User: How does a small helical protein grip a patch where exposed hydrocarbon lies between charged side chains? The target is a DUF86 domain-containing protein from a Candidatus Woesearchaeota archaeon.

Target: MNRKNLRLIELFNRIEEHVSQAKELFSKDYKEDRIIFNALCMECFQAINSAIDLGEEILSIANIGIPITYRDIFNKLCDAGWISKEITKCISTLIYYRNVISHEYHKITFEELKDVVDKLDCLIDFLAV

Starting 83-residue minibinder: GEAQRRARALRVRFERALAEKDVLDAHMTVVALKNLLRKQWDRLSEEEREEFRRAIREWKARLDVAIAAAKEEDEREQRERHN

The predicted pose of the binder on its target:
């Protein structure tokens, strides 16, 4: 068994777990409960971070190049044919929201948070390639 | 239908991956089966959805055993290299 494969599986599982938890928390009264709201933001943040980690791991294993930014990770994967432009654009939007959450989570609107949760399926689509 | 045909093809790939101890590929087949259920949800009857969920649970359980075995093998190799 290759340690790289076990690492990839671990990252896959982390992404799935955070997406699942985010969707569960999204189904609750997060608009009226600050604790649920914060937990939802954190699960979304961690799902996106785990996807970034997976993308970096794939670039390293495939020796595709060194990314300049988090978005560049997925641009390089797209150029190499691993993911579609549609998935790439969706993940780029998620990275934007990840930055909003990390710096000023109270400024993310309920509509933006809904958009994040709706787009988390892009991360699941990323895992399927 | 088509969903069932794709699921059967994934089953063949899953069994082959496990027989070859290709844990990553086995994992990828479970991911693919989950995605198939998700993408085809509206076209599937409740009984078909339950069949897919049962298959996913079965494959995941067998995959978890294979992953645990792979992790134990990796840890043993590290101890042997240290000695």
């Amino acid at each position: 068994m290759n340690r790289k494969n076990l690492r990839l599986i671990e990252l896959f599982n982390r992404i799935e777990e955070h997406v699942s938890q985010a969707k569960e928390l999204f189904s609750k009264d997060y608009k009226e409960d600050r604790i649920i709201f914060n937990a939802l933001c954190m699960e979304c943040f961690q799902a996106i971070n785990s996807a970034i980690d997976l993308g970096e791991e794939i670039l390293s294993i495939a020796n595709i190049g060194i990314p300049i930014t988090y978005r560049d990770i997925f641009n390089k994967l797209c150029d190499a044919g691993w993911i579609s432009k549609e998935i790439t654009k969706c993940i780029s939007t998620l990275i934007y929201y990840r930055n909003v959450i990390s710096h000023e989570y109270h400024k993310i609107t309920f509509e933006e948070l809904k958009d994040v949760v709706d787009k988390l399926d892009c991360l699941i689509d990323f895992l399927a390639v | 239908g088509e969903a069932q045909r794709r699921a059967r093809a994934l089953r063949v790939r899953f069994e082959r991956a496990l027989a070859e101890k290709d844990v990553l590929d086995a994992h990828m087949t479970v991911v693919a089966l989950k995605n198939l259920l998700r993408k085809q949800w509206d076209r599937l009857s409740e009984e078909e959805r339950e069949e897919f969920r049962r298959a996913i649970r079965e494959w995941k359980a067998r995959l978890d055993v294979a992953i645990a075995a792979a992790k134990e093998e990796d840890e043993r190799e590290q101890r042997e290299r240290h000695n």

Advisor: It has to cover the greasy part while accommodating the charges. Binder helix 2 lays V23, L24, H27, M28 and V31 over target L8, I9, F12, L127 and A128, while binder K34, R38 and K39 pair with target E16, D121 and D125. Helix 3 reaches target R3 and L6. Every structure and outcome here is a model's prediction, untested by experiment. Swaps are always in the binder, and each mutant is compared with the parent sequence, meaning the best design so far.

User: Give me a call on W59F+I67L: keep, cut, or indifferent?

Advisor: Cut; predicted binding worsens. Both sit in helix 3, where W59 has no lasting target contact and I67 only grazes target I9. The mutant cannot be placed reliably, which those sparse contacts don't explain.

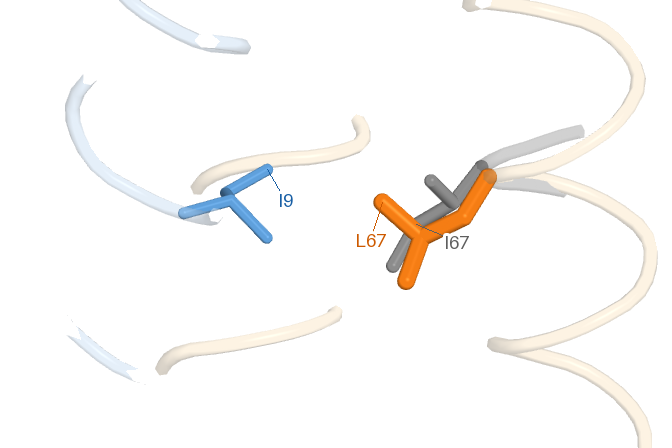
I67L beside target I9, with the old side chain gray, the new one orange and the target blue. Dashes in these pictures mark polar contacts in a single prediction; only those that persist from model to model count as bonds in the text.

User: Evaluate M28Q+N35R+E80L: better binder, worse binder, or equivalent?

Advisor: Better, as modelled, so this becomes the parent sequence. Q28 retains methionine's contact with target F12, and its amide adds a hydrogen bond to the target L127 backbone. R35 rests on target A128 as asparagine did, but also forms a salt bridge with target D125. Position 80 stays off the interface, and binder V31 loosens its hold on target L127 and A128. The new polar links plausibly drive the gain, though neither is tested alone.

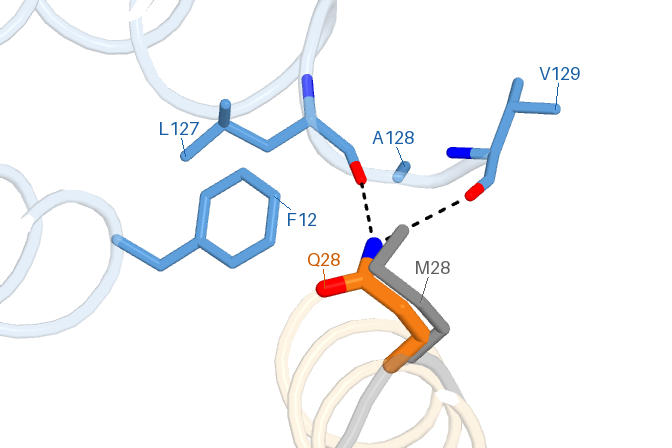
M28Q with target F12, L127, A128 and V129.

User: Claim: F14L+A32G binds better than the parent sequence. Agree or disagree?

Advisor: Disagree; it is predicted to bind worse. Neither position engages the target, before or after. A smaller side chain in helix 1 and a flexible glycine in helix 2 may destabilize the binder itself.

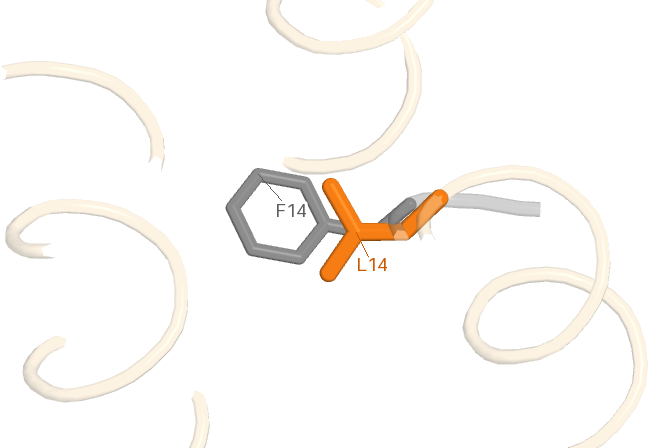
F14L, with no target residue near enough to draw.

User: Does binding survive H27S+R53E intact?

Advisor: No, the model has it weakening sharply, with no dependable bound arrangement. H27 covers target I9 and F12 and hydrogen-bonds to target N13, a span too long for serine. R53E reverses a charge on helix 3, away from the interface. Either could contribute.

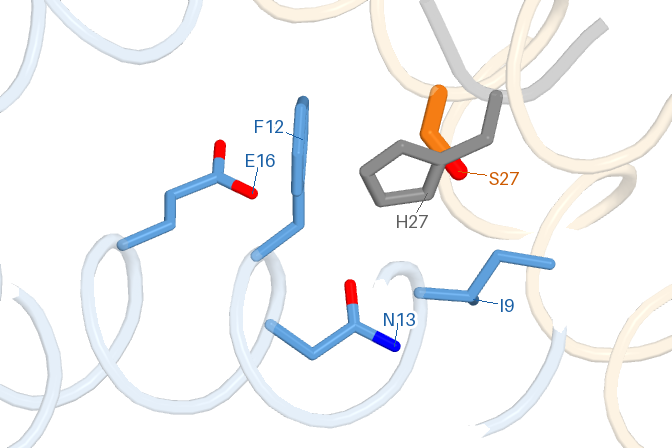
H27S with target I9, F12, N13 and E16.

User: Keep or cut Q28M+V31L?

Advisor: Cut; computed binding worsens greatly, and the docking becomes uncertain. Restoring methionine removes the amide that bonds to the target L127 backbone. Leucine enlarges a side chain that only brushes target E16 and A128. Since the starting design docks with M28, the missing bond may be only part of the problem.

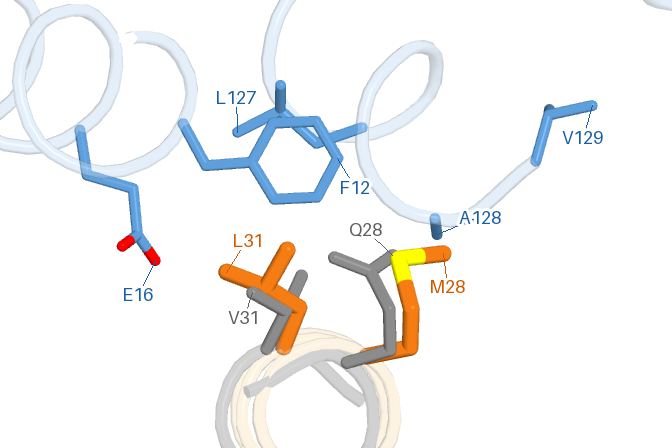
Q28M+V31L with target F12, E16, L127, A128 and V129.

User: How does H27S+E75A+Q78R rate?

Advisor: A far worse binder by prediction, with no trustworthy placement. The H27 ring goes again, while E75 has no steady contact to lose. Q78 lies against target R3, so arginine there might bring repulsion between positive charges.

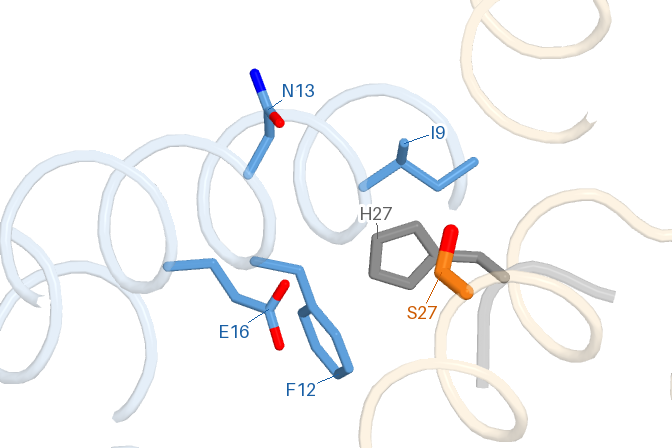
H27S near target I9, F12, N13 and E16.

User: Claim: K60Q+I67L+Q78R improves on the parent sequence. Agree?

Advisor: Disagree; expect much weaker binding, with the pose unresolved. K60 is off the interface, I67 skims target L6 and I9, and Q78 meets target R3. Both I67L and Q78R appear in earlier losing mutants, making them suspects, but neither is isolated.

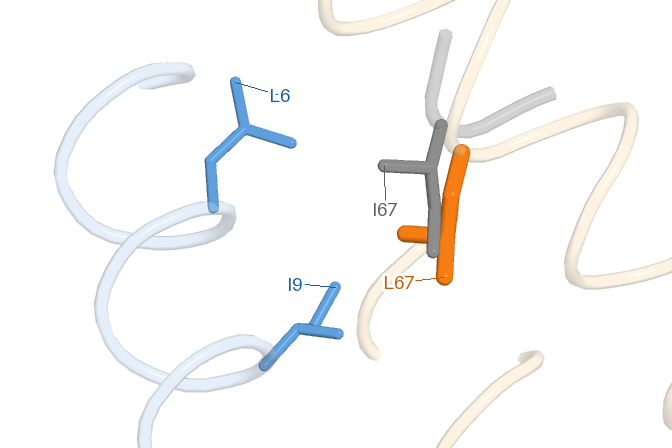
I67L beside target L6 and I9.

User: Does binding hold up under V23H+H27V?

Advisor: No, predicted binding weakens, and the model cannot settle on a complex. A polar ring replaces the valine on target I9, while valine at 27 cannot supply histidine's hydrogen bond to target N13. Moving the histidine one helical turn probably matches the surface less well.

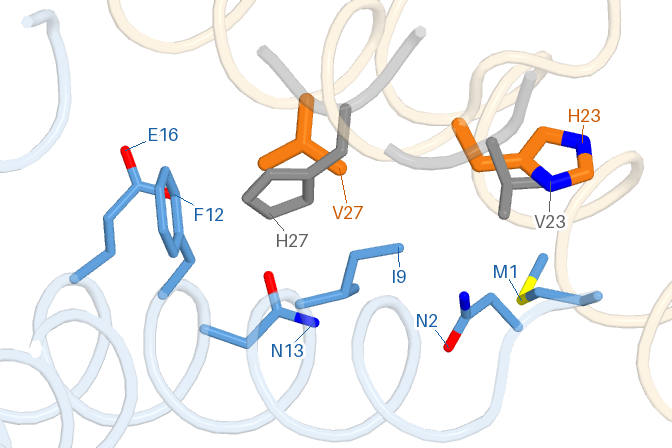
V23H+H27V with target M1, N2, I9, F12, N13 and E16.

User: Your call on H27S+V31I?

Advisor: Keep; modelled binding improves, giving a new parent sequence. S27 still touches target I9 but gives up target F12 and N13. Isoleucine, one carbon larger than valine, now sits firmly against target F12, E16 and L127. Binder L24 also reaches target F12, while binder K39 loses its salt bridge to target D125.

Both earlier H27S mutants retain V31. A reasonable inference is that serine works here because I31 and L24 take over covering the target's aromatic ring.

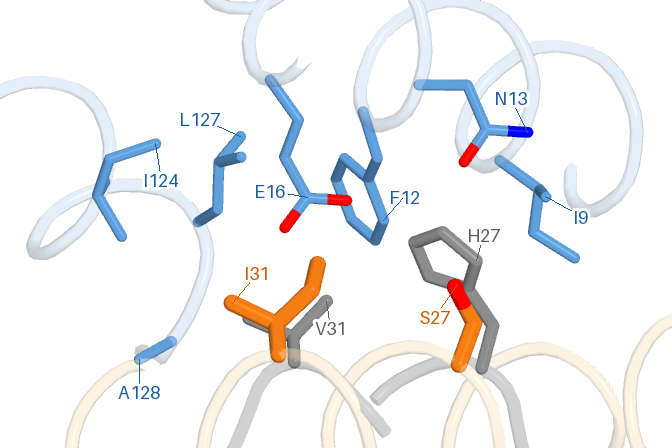
H27S+V31I with target I9, F12, N13, E16, I124, L127 and A128.

User: Evaluate R38M+K60L+I67F: better, worse, or equivalent?

Advisor: Far worse in the prediction, with no credible docking. R38 pairs with target D121 and D125, though it also lies near positive target K23; methionine removes all these charge interactions. K60 makes no lasting contact, and phenylalanine adds bulk where I67 just reaches target L6 and I9. The blame can't be divided.

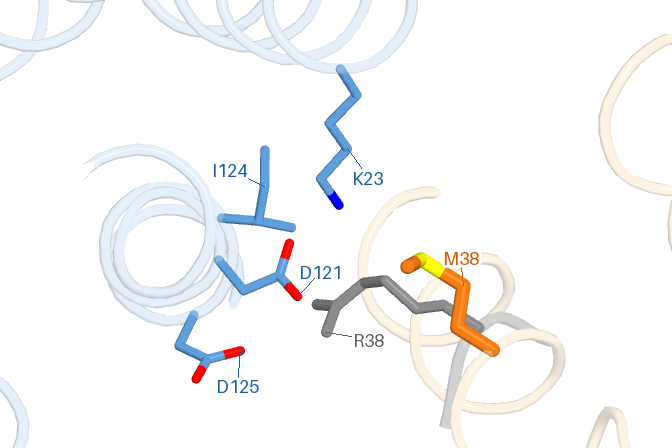
R38M, laid onto the parent sequence's pose, with target K23, D121, I124 and D125.

User: Claim: S27F+D74Y is the better binder. Agree or disagree?

Advisor: Disagree; its computed binding is far worse. F27 extends from target I9 to F12 and N13, and Y74 lies against target N2, R3 and L6. Binder V23 and I67 gain contacts too. However, the salt bridge from D74 to target R3 disappears, binder L24 leaves target N5, and binder I31 leaves target E16. The rings may add surface while disturbing the fit.

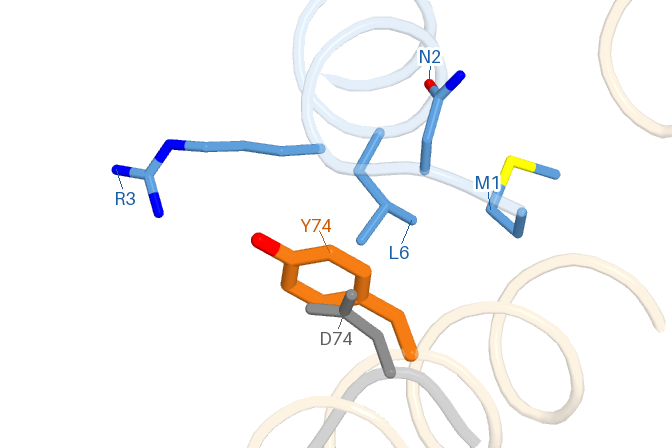
D74Y with target M1, N2, R3 and L6.

User: Does binding survive Q28W+K34H?

Advisor: No, it is expected to weaken severely, and no pose is convincing. Tryptophan puts a bulky ring where glutamine fits against target F12 and bonds to the target L127 backbone. Histidine, short and mostly neutral, is a poor substitute for lysine's salt bridge with target E16.

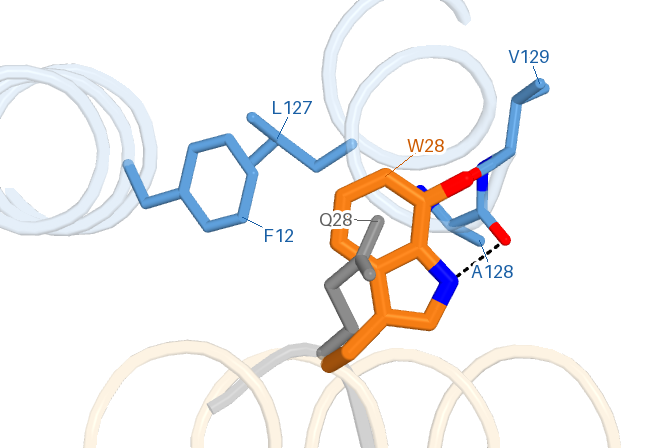
Q28W with target F12, L127, A128 and V129.

User: Keep, cut, or indifferent on L24V+Q28V?

Advisor: Cut; predicted binding falls steeply, leaving the placement in doubt. L24 spans target N5, L8 and F12, which shorter valine may not manage. V28 has no side-chain donor for the target L127 backbone, and valine also favors helices less than either original residue.

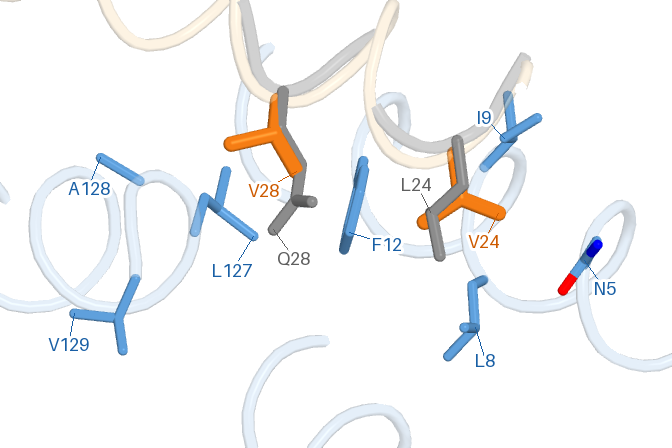
L24V+Q28V with target N5, L8, I9, F12, L127, A128 and V129.

User: Where does V12A+Q28L+I31M land?

Advisor: Far worse, as modelled, without a reliable complex. Binder V12, in helix 1, is off the interface. Leucine approximates glutamine's size but cannot make its hydrogen bond, and flexible methionine replaces the branched isoleucine fitted to target F12, E16 and L127. Every replacement of Q28 so far loses, though always alongside other swaps.

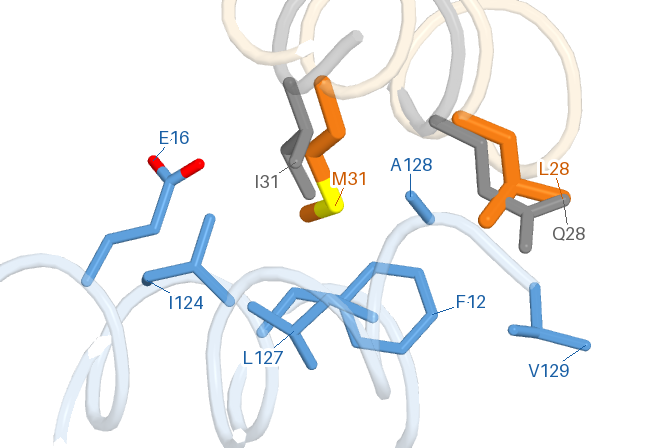
Q28L+I31M with target F12, E16, I124, L127, A128 and V129.

User: Claim: R38K+K60L+K71R beats the parent sequence. Agree?

Advisor: Disagree; the predicted binding is worse. K38 keeps the salt bridge to target D121 and stays near target K23, but loses target D125. Binder R35 picks up target D121. R71 rests on target L6 as lysine did, and position 60 remains out of contact. These modest shifts give no clear cause.

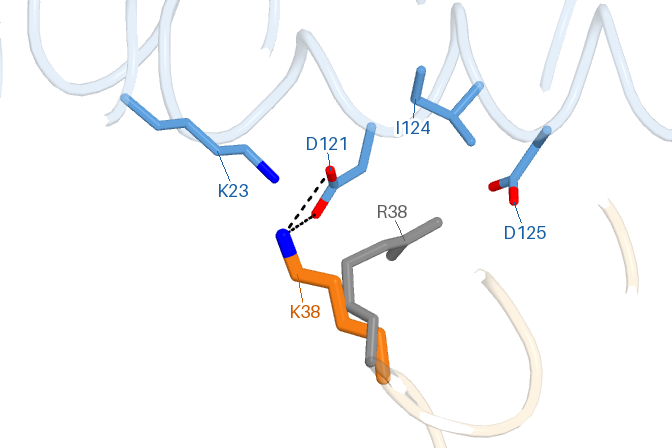
R38K with target K23, D121, I124 and D125.

User: Does binding come through I31F+D74Q intact?

Advisor: No, it weakens in the model. F31 keeps isoleucine's partners and adds target A128, but binder Q28 loses its backbone hydrogen bond, perhaps displaced by the ring. Q74 touches target R3 and L6 without the charge for a salt bridge. Binder I67 gains target I9 and binder R38 moves away from target K23, apparently too little compensation.

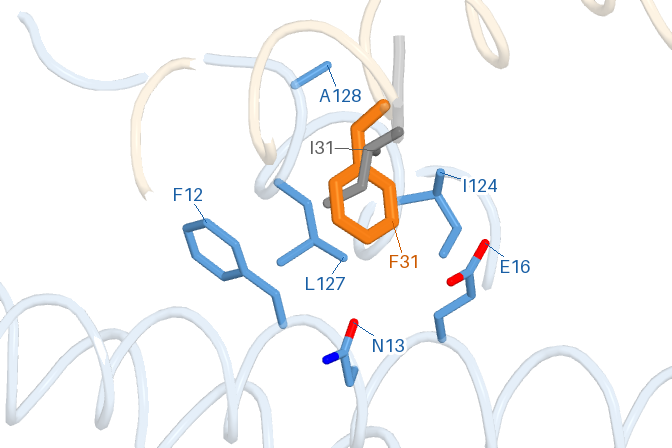
I31F with target F12, N13, E16, I124, L127 and A128.

User: And your call on R38D+K60Q?

Advisor: Keep; predicted binding improves, and both swaps enter the parent sequence. That is surprising, because D38 gives up the salt bridges to target D121 and D125 and puts a negative charge near D121. But it also ends the repulsion with target K23, and binder R35 now pairs with target D121 as well as D125 and rests on target I124. Position 60 stays off the interface.

Aspartate might help position R35, one turn away. Yet R35 also reaches target D121 in the weaker R38K mutant, so that bridge alone can't explain the gain, and K60Q may contribute.

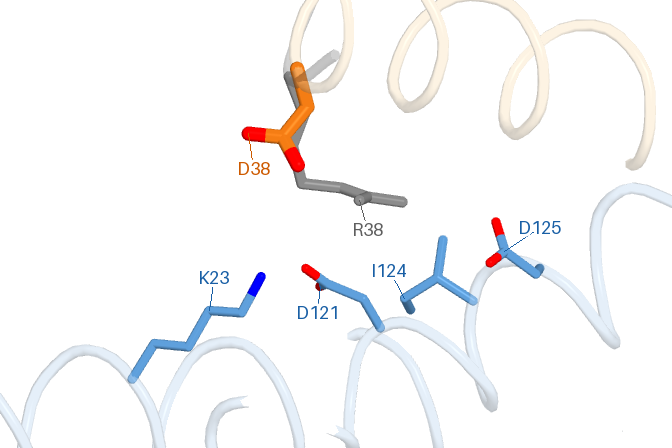
R38D with target K23, D121, I124 and D125.

User: Which design is best overall?

Advisor: That last one, carrying H27S+M28Q+V31I+N35R+R38D+K60Q+E80L. It is predicted to bind far better than the start, with a confidently modelled interface.

Final sequence: GEAQRRARALRVRFERALAEKDVLDASQTVIALKRLLDKQWDRLSEEEREEFRRAIREWQARLDVAIAAAKEEDEREQRLRHN

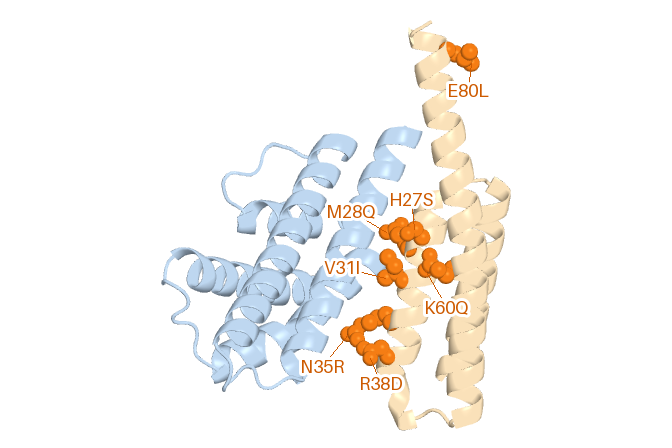
The final complex, with the target pale blue, the binder pale orange and the changed side chains as orange spheres.

User: What does this target want from a binder?

Advisor: The predictions favor a closely fitted hydrophobic center with polar links around it, though no swap is tested alone. On binder helix 2, that means aliphatic V23 and L24 over target I9, L8 and F12, and branched I31 against target F12 and L127. Small S27 works when paired with I31. Q28 supplies an amide for the target L127 backbone.

For the charges, they favor binder K34 opposite target E16 and binder R35 spanning target D121 and D125; with R35 present, position 38 need not be positive. On helix 3, acidic D74 and neutral Q78 meet target R3, while I67 and K71 cover target I9 and L6.

The modelled losses argue against large aromatics at binder positions 27, 28, 31, 67 and 74, nonpolar replacements for Q28, arginine at 78 and glycine within helix 2. Extra contact tends not to pay when it costs the Q28 hydrogen bond or the D74 salt bridge.